The target was a bacterial transferase hexapeptide (three repeats) protein from Bacillota.

Target sequence, possibly a single domain: MLELVRNIVAIIRGNVLCFVFGIKHNVLIRFFPGIQITKESQGEILMEKGVMIGRNTIITVRNGAQLYMGKKSSLNADCKVICQKKICIGENTIFGPNVLIYDHDHVYDADGVKRNEFECDNVVIGNNCWIGAGTIILKGTNIGNNCVIAAGSVVKGRIPSGQLLVQKRHGTLFDLNRSESRI

Starting nanobody, numbered sequentially along the chain: QVKLEESGGGLVQAGGSLRLSCAASERTDKIKQTAWFRQAPGAEREFVAVIESIFGDTYYADSVKGRFTISRDNAKVTVYLQMNNLKREDTAVYFCAVSTNLNISEDESEYIYWGQGTQVTVSS

The two are predicted to dock like this:
């Protein structure tokens, strides 16, 4: 009973917010509390049937930029999608919490960062993927269909369909109880 | 499973126009890219134009920019290639192809269903 009410409220919230921001959408979408949307007037967002946006997720789409979310795709809690060119998410693709997706970088050279200049490249994530919690998806990323991206990944470049990405980190342990340092 | 039928090819004078059509055997929202390729006698198949289904974005080979226009009908069942100001070098068999990939691509290996092709011949 209470879960049903939450889902109905999420559908109502989703339809109201999509109307307010001019988001092209299916009536069967769910937006959970705390979502922050910034869509500039020349930005485009399309959300297909069954799209779910989790709590406190931030969506930013600038002028001339395009965001697509396919059928039954979902962003979990505390995701950030910052779109300055094009981000496409395929059907049935799910994201764990705290995933960051952006399709741009500041331009920089030997004198440092160029504050008002961006280098943009499309982000495309295929169908039936699972993007693990805390993943960062960088500009130009192209993930095929049926992929699994392990939690905490930093993703750039092409990942063919049917792949599992695991990014190993190697750590070194130093005993804090030792009284001397290595010389 | 998706069958593509091209039509509209034929013989035309240089400077003339033709409109090619590509009809899919069934409407499906899984088709994300519809492209035209062409193959002249003795040449490799080359990209001509593509339209993506979500936002309607188009992309053209440099050789046809400003002369060719790719478009879709309101029902999104048929894709057209309007070819204006045709030149002898446009003579080729034109193929329609579709992809389920969301990213626009000139790479023919990204396209999974292909039509049989339609001959376009531009005479002097």

All structures and binding effects here were predicted rather than measured, and could be mistaken.

The first candidate changed the binder's glutamate 52 to aspartate in CDR2 and asparagine 103 to glutamate in CDR3. Following these mutations, it was predicted to bind more tightly than the starting design. The shorter Asp52 kept the salt bridge to target Lys86, while Glu103 stayed against target Val124 and added a hydrogen bond to Asn122. Either mutation could have helped, and both were carried into the reference, the best design so far.

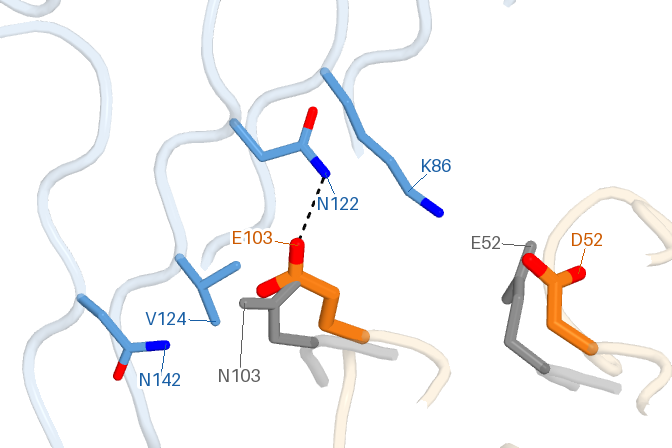
Glutamate 52 to aspartate and asparagine 103 to glutamate, with old side chains gray, new ones orange, and target Lys86, Asn122, Val124 and Asn142 blue. Dashes in these pictures mark polar contacts in a single prediction; the discussion ignores those that don't recur across predictions.

Next came aspartate 57 to leucine in CDR2 with glutamate 103 to aspartate. Put simply, the pair made the modelled binder stick far less tightly. Leu57 still touched target Gln66 but could not hydrogen-bond to it. Asp103 kept its contacts with target Asn122 and Val124 and even gained a salt bridge to Lys86, so the lost polar group at 57 was a plausible, though unproven, culprit.

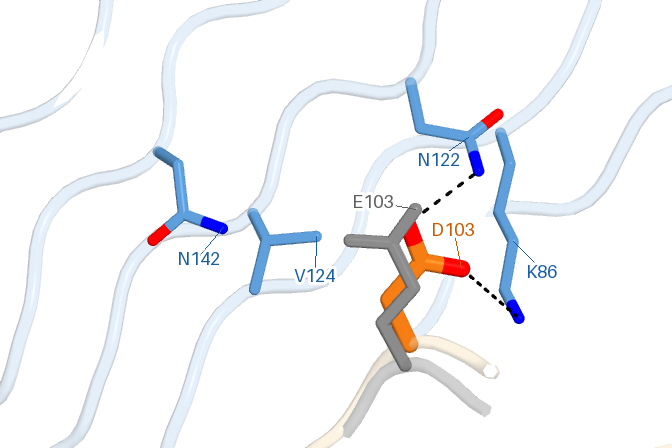
Glutamate 103 to aspartate, with target Lys86, Asn122, Val124 and Asn142.

For aspartate 29 to asparagine in CDR1 with aspartate 57 to tyrosine, the predicted call was far worse. In the reference, Asp29 formed a salt bridge with target Lys71, and Asp57 hydrogen-bonded to Gln66. The candidate could not be placed reliably on the target. Losing the charge at 29 or adding a bulky ring at 57 might have been responsible.

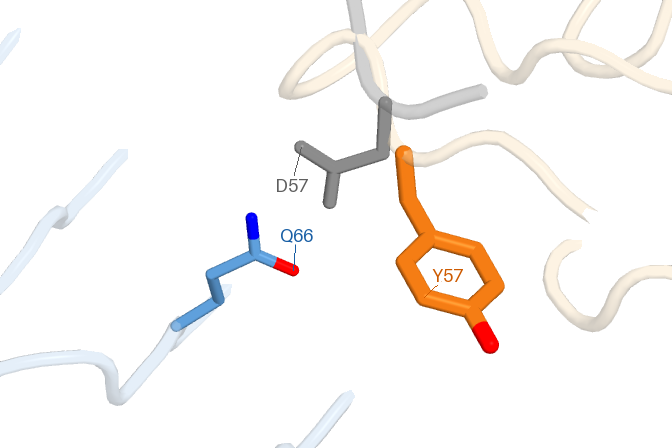
Aspartate 57 to tyrosine, with target Gln66.

Following lysine 32 to proline in CDR1 and isoleucine 54 to valine in CDR2, the binder was expected to bind far less tightly. Lys32 had offered a salt bridge to target Glu48 and a hydrogen bond to Tyr68, against which Ile54 also rested. No dependable binding position emerged. Proline lacks lysine's amino group and constrains the backbone, while valine offers less greasy surface, so both were suspects.

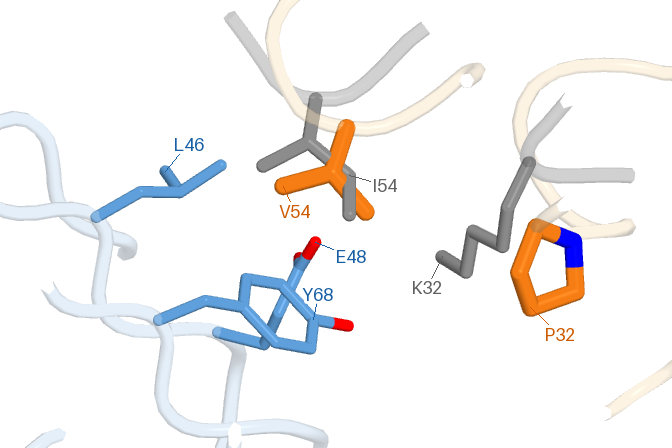
Lysine 32 to proline and isoleucine 54 to valine, with target Leu46, Glu48 and Tyr68.

Isoleucine 54 to threonine, on its own, made the binder stick less tightly in the prediction. Thr54 still met target Tyr68, but the binder's Lys32 lost its salt bridge to Glu48. A smaller, more polar side chain was probably a poorer partner for the aromatic ring.

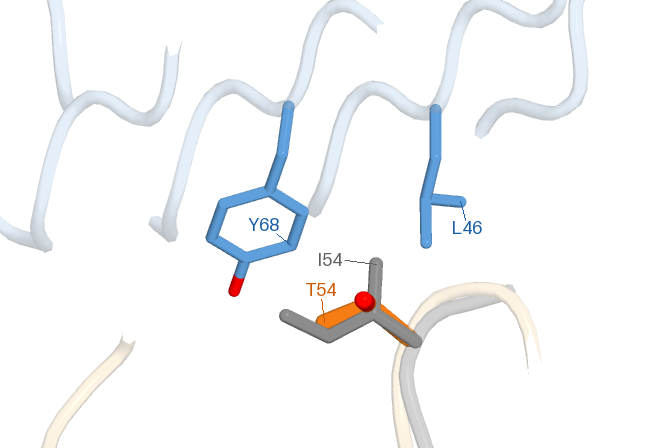
Isoleucine 54 to threonine, with target Leu46 and Tyr68.

For glycine 56 to aspartate in CDR2, the computed call was about the same as the reference. Neither residue made lasting contact with the target, which probably explained why the added charge mattered so little. The reference kept its glycine.

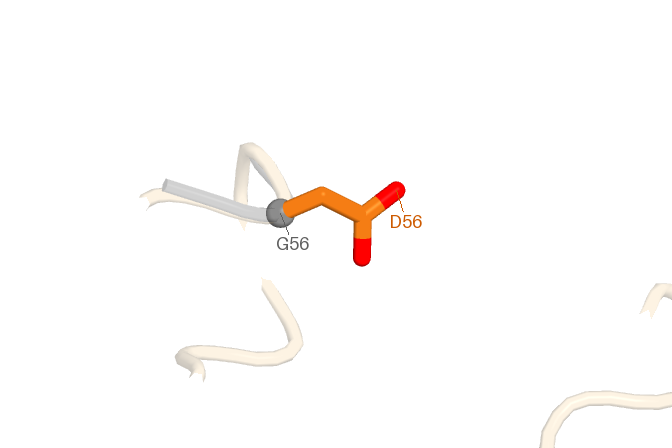
Glycine 56 to aspartate, with no target residue near enough to be drawn.

Following isoleucine 54 to methionine, the binder was predicted to bind more tightly. Both side chains lay against target Tyr68, so the contacts alone did not explain the gain. Methionine is hydrophobic too, but longer and more flexible, and may have fitted the ring better. Met54 joined the reference.

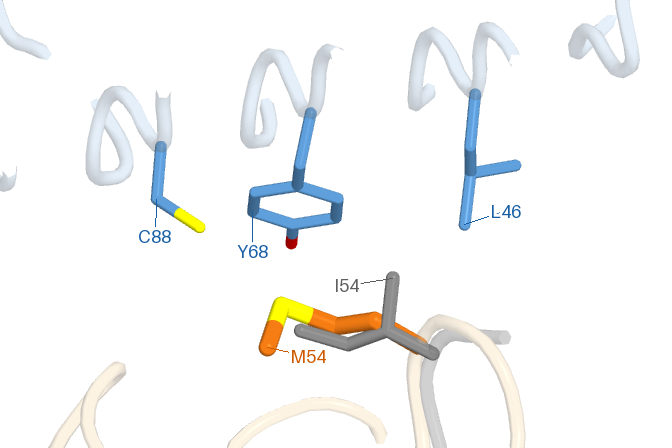
Isoleucine 54 to methionine, with target Leu46, Tyr68 and Cys88.

Phenylalanine 55 to valine, also in CDR2, left the modelled binder sticking far less tightly. The phenyl ring had spread across target Glu44, Leu46, Gln66, Leu67 and Tyr68, all on strands. With valine, no convincing complex was found. Greasiness alone was apparently not enough, and this patch seemed to need a broad, flat side chain.

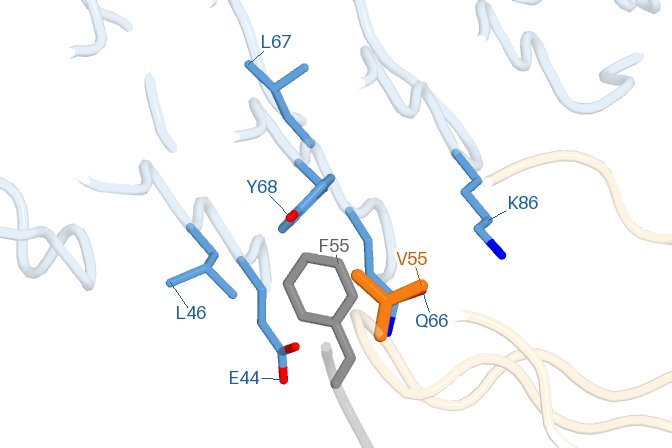
Phenylalanine 55 to valine, with target Glu44, Leu46, Gln66, Leu67, Tyr68 and Lys86.

For aspartate 52 to leucine with aspartate 57 to threonine, the predicted call was far worse. In the current reference, both aspartates formed salt bridges with target Lys86, and Asp57 also hydrogen-bonded to Gln66. The candidate's placement was uncertain. Removing both negative charges may have left the lysine without a partner, though the two effects could not be separated.

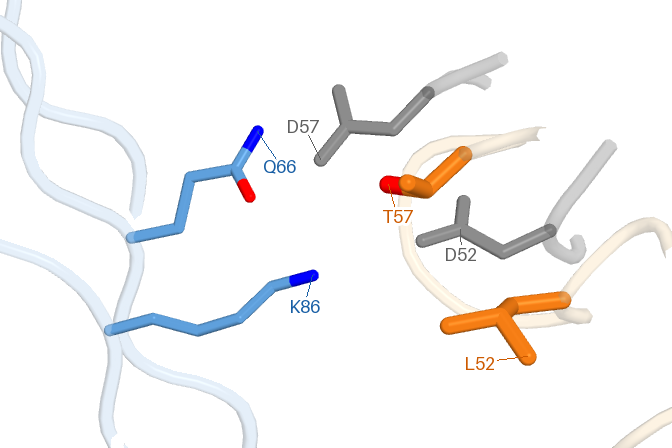
Aspartate 52 to leucine and aspartate 57 to threonine, with target Gln66 and Lys86.

Following aspartate 57 to asparagine and, in CDR3, leucine 102 to tyrosine, the binder was expected to bind more tightly. Asn57 gave up the salt bridge to target Lys86 but kept the hydrogen bond to Gln66. Tyr102 preserved leucine's contacts with target Tyr68, Cys88 and Val124, reached Gly90, and hydrogen-bonded to Asn127 and the backbone of Glu91.

Elsewhere, the binder's Met54 now touched target Cys88, while its Glu103 lost a hydrogen bond to Asn142. Tyrosine seemed well suited to its site, with a ring for the strands and a hydroxyl for the adjoining loops, but this candidate could not divide the credit. Both mutations entered the reference.

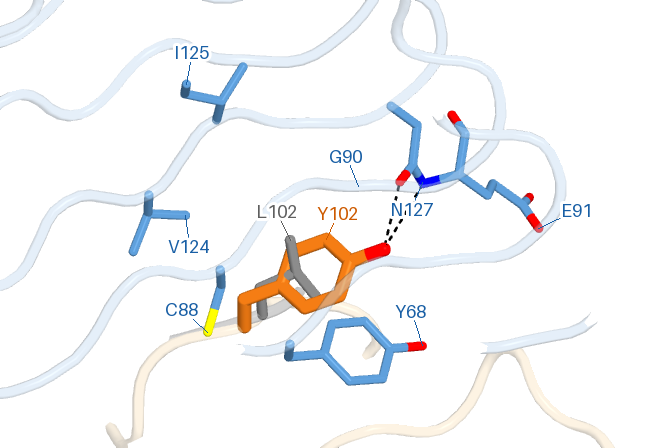
Leucine 102 to tyrosine, with target Tyr68, Cys88, Gly90, Glu91, Val124 and Asn127.

Put simply, phenylalanine 55 to histidine with asparagine 57 to glutamate made the predicted grip far weaker. No trustworthy arrangement replaced the reference's, in which Phe55 covered the patch around target Leu46 and Asn57 hydrogen-bonded to Gln66. Histidine may have been too small and polar for that patch, or glutamate too long for the bond.

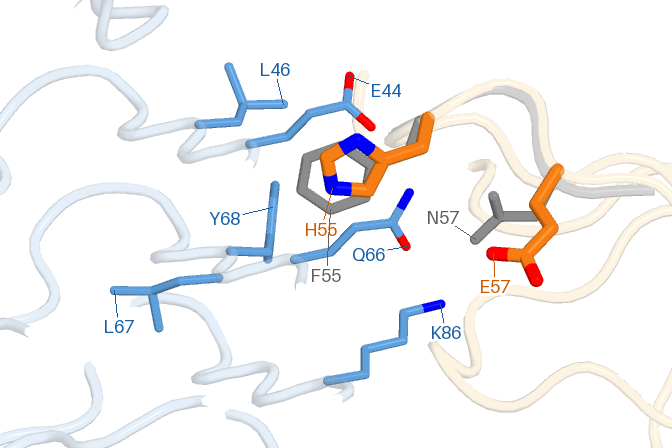
Phenylalanine 55 to histidine and asparagine 57 to glutamate, laid onto the earlier design's pose, with target Glu44, Leu46, Gln66, Leu67, Tyr68 and Lys86.

For methionine 54 to phenylalanine with tyrosine 102 to serine, the computed call was far worse. Both original residues had leaned on target Tyr68 and Cys88, and the new binder could not be positioned with confidence. Serine kept a hydroxyl but lacked tyrosine's reach and surface, while a rigid ring at 54 may have fitted poorly. Neither could be blamed alone.

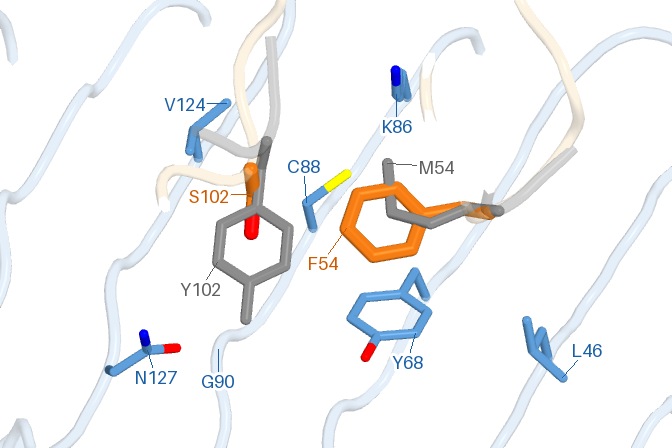
Methionine 54 to phenylalanine and tyrosine 102 to serine, with target Leu46, Tyr68, Cys88, Gly90, Val124 and Asn127.

Following phenylalanine 55 to tyrosine, the binder was predicted to bind far less tightly. The ring still met target Glu44, Leu46, Gln66 and Tyr68, and it gained hydrogen bonds to the backbone of Leu46 and Leu67. However, it no longer nestled against Leu67, and the binder's Met54 lost contact with Cys88. Accommodating the hydroxyl may have disturbed a close fit, at a cost the new bonds did not repay.

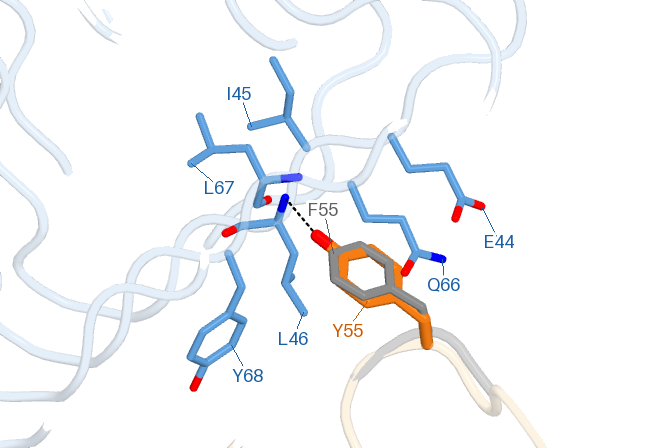
Phenylalanine 55 to tyrosine, with target Glu44, Ile45, Leu46, Gln66, Leu67 and Tyr68.

Tyrosine 102 to asparagine made the modelled binder stick far less tightly. Asn102 only grazed target Tyr68, Cys88, Ile89, Gly90, Ile125 and Asn127, and tyrosine's hydrogen bonds were gone. The binder's neighboring Glu103 also traded its hydrogen bond to target Asn122 for one to Asn142. This single mutation suggested that a short polar side chain could not fill the site.

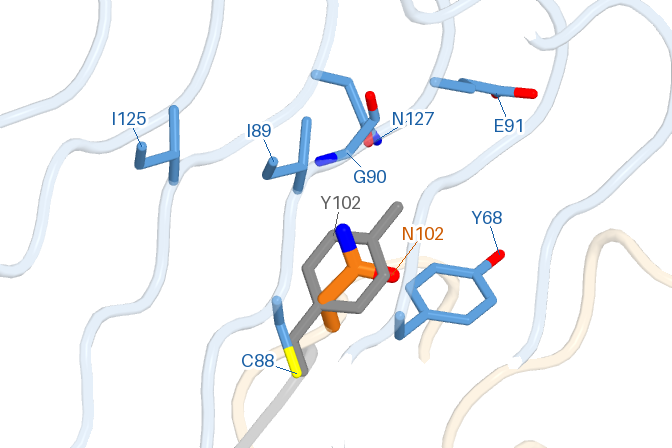
Tyrosine 102 to asparagine, with target Tyr68, Cys88, Ile89, Gly90, Glu91, Ile125 and Asn127.

For aspartate 29 to threonine with phenylalanine 55 to glutamate, the predicted call was far worse. The candidate gave up both the charge that paired with target Lys71 and the ring that covered Leu46, and it yielded no reliable complex. A carboxylate on a largely hydrophobic patch beside target Glu44 was probably unfavorable, though the mutation at 29 may also have contributed.

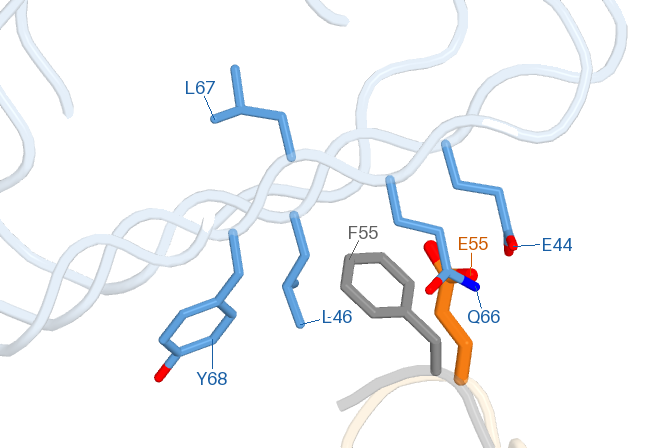
Phenylalanine 55 to glutamate, laid onto the earlier design's pose, with target Glu44, Leu46, Gln66, Leu67 and Tyr68.

The best design overall therefore carried glutamate 52 to aspartate, isoleucine 54 to methionine, aspartate 57 to asparagine, leucine 102 to tyrosine and asparagine 103 to glutamate. It was predicted to bind far better than the starting nanobody, with moderate confidence in the modelled interface.

Final sequence: QVKLEESGGGLVQAGGSLRLSCAASERTDKIKQTAWFRQAPGAEREFVAVIDSMFGNTYYADSVKGRFTISRDNAKVTVYLQMNNLKREDTAVYFCAVSTNYEISEDESEYIYWGQGTQVTVSS

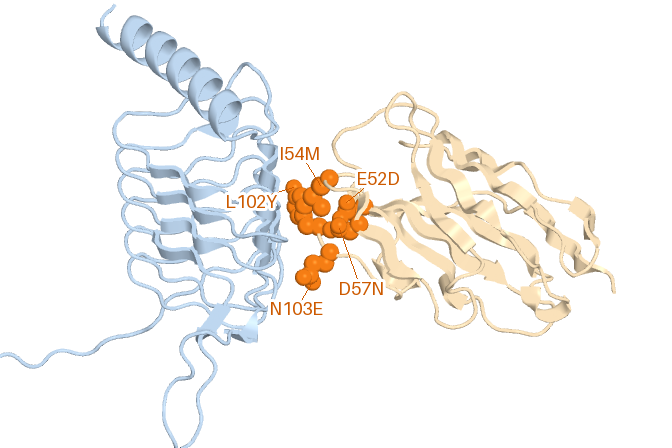
The whole final complex, with the target pale blue, the binder pale orange and the side chains that differ from the start as orange spheres.

What the predictions favored for this target was a closely fitted hydrophobic center around its Tyr68. On the binder, that meant phenylalanine at 55 over target Leu46 and Leu67, a flexible methionine at 54 against Tyr68 and Cys88, and a large residue at 102, where tyrosine also reached Asn127 and the Glu91 backbone.

Around that center, the favored design placed polar partners: Asp52 for target Lys86, Asn57 for Gln66 and Glu103 for Asn122. It also retained CDR1's Asp29, Lys30 and Lys32 for target Lys71, Glu91 and Tyr68, respectively, although none of those was tested alone. Position 56 tolerated a charge without benefit.

The predictions argued against shrinking Phe55 or even adding a hydroxyl to it, and against small polar residues at 54 or 102. More tentatively, since the evidence came from paired mutations, they discouraged removing the acid at 29 or 52, or straying from aspartate or asparagine at 57.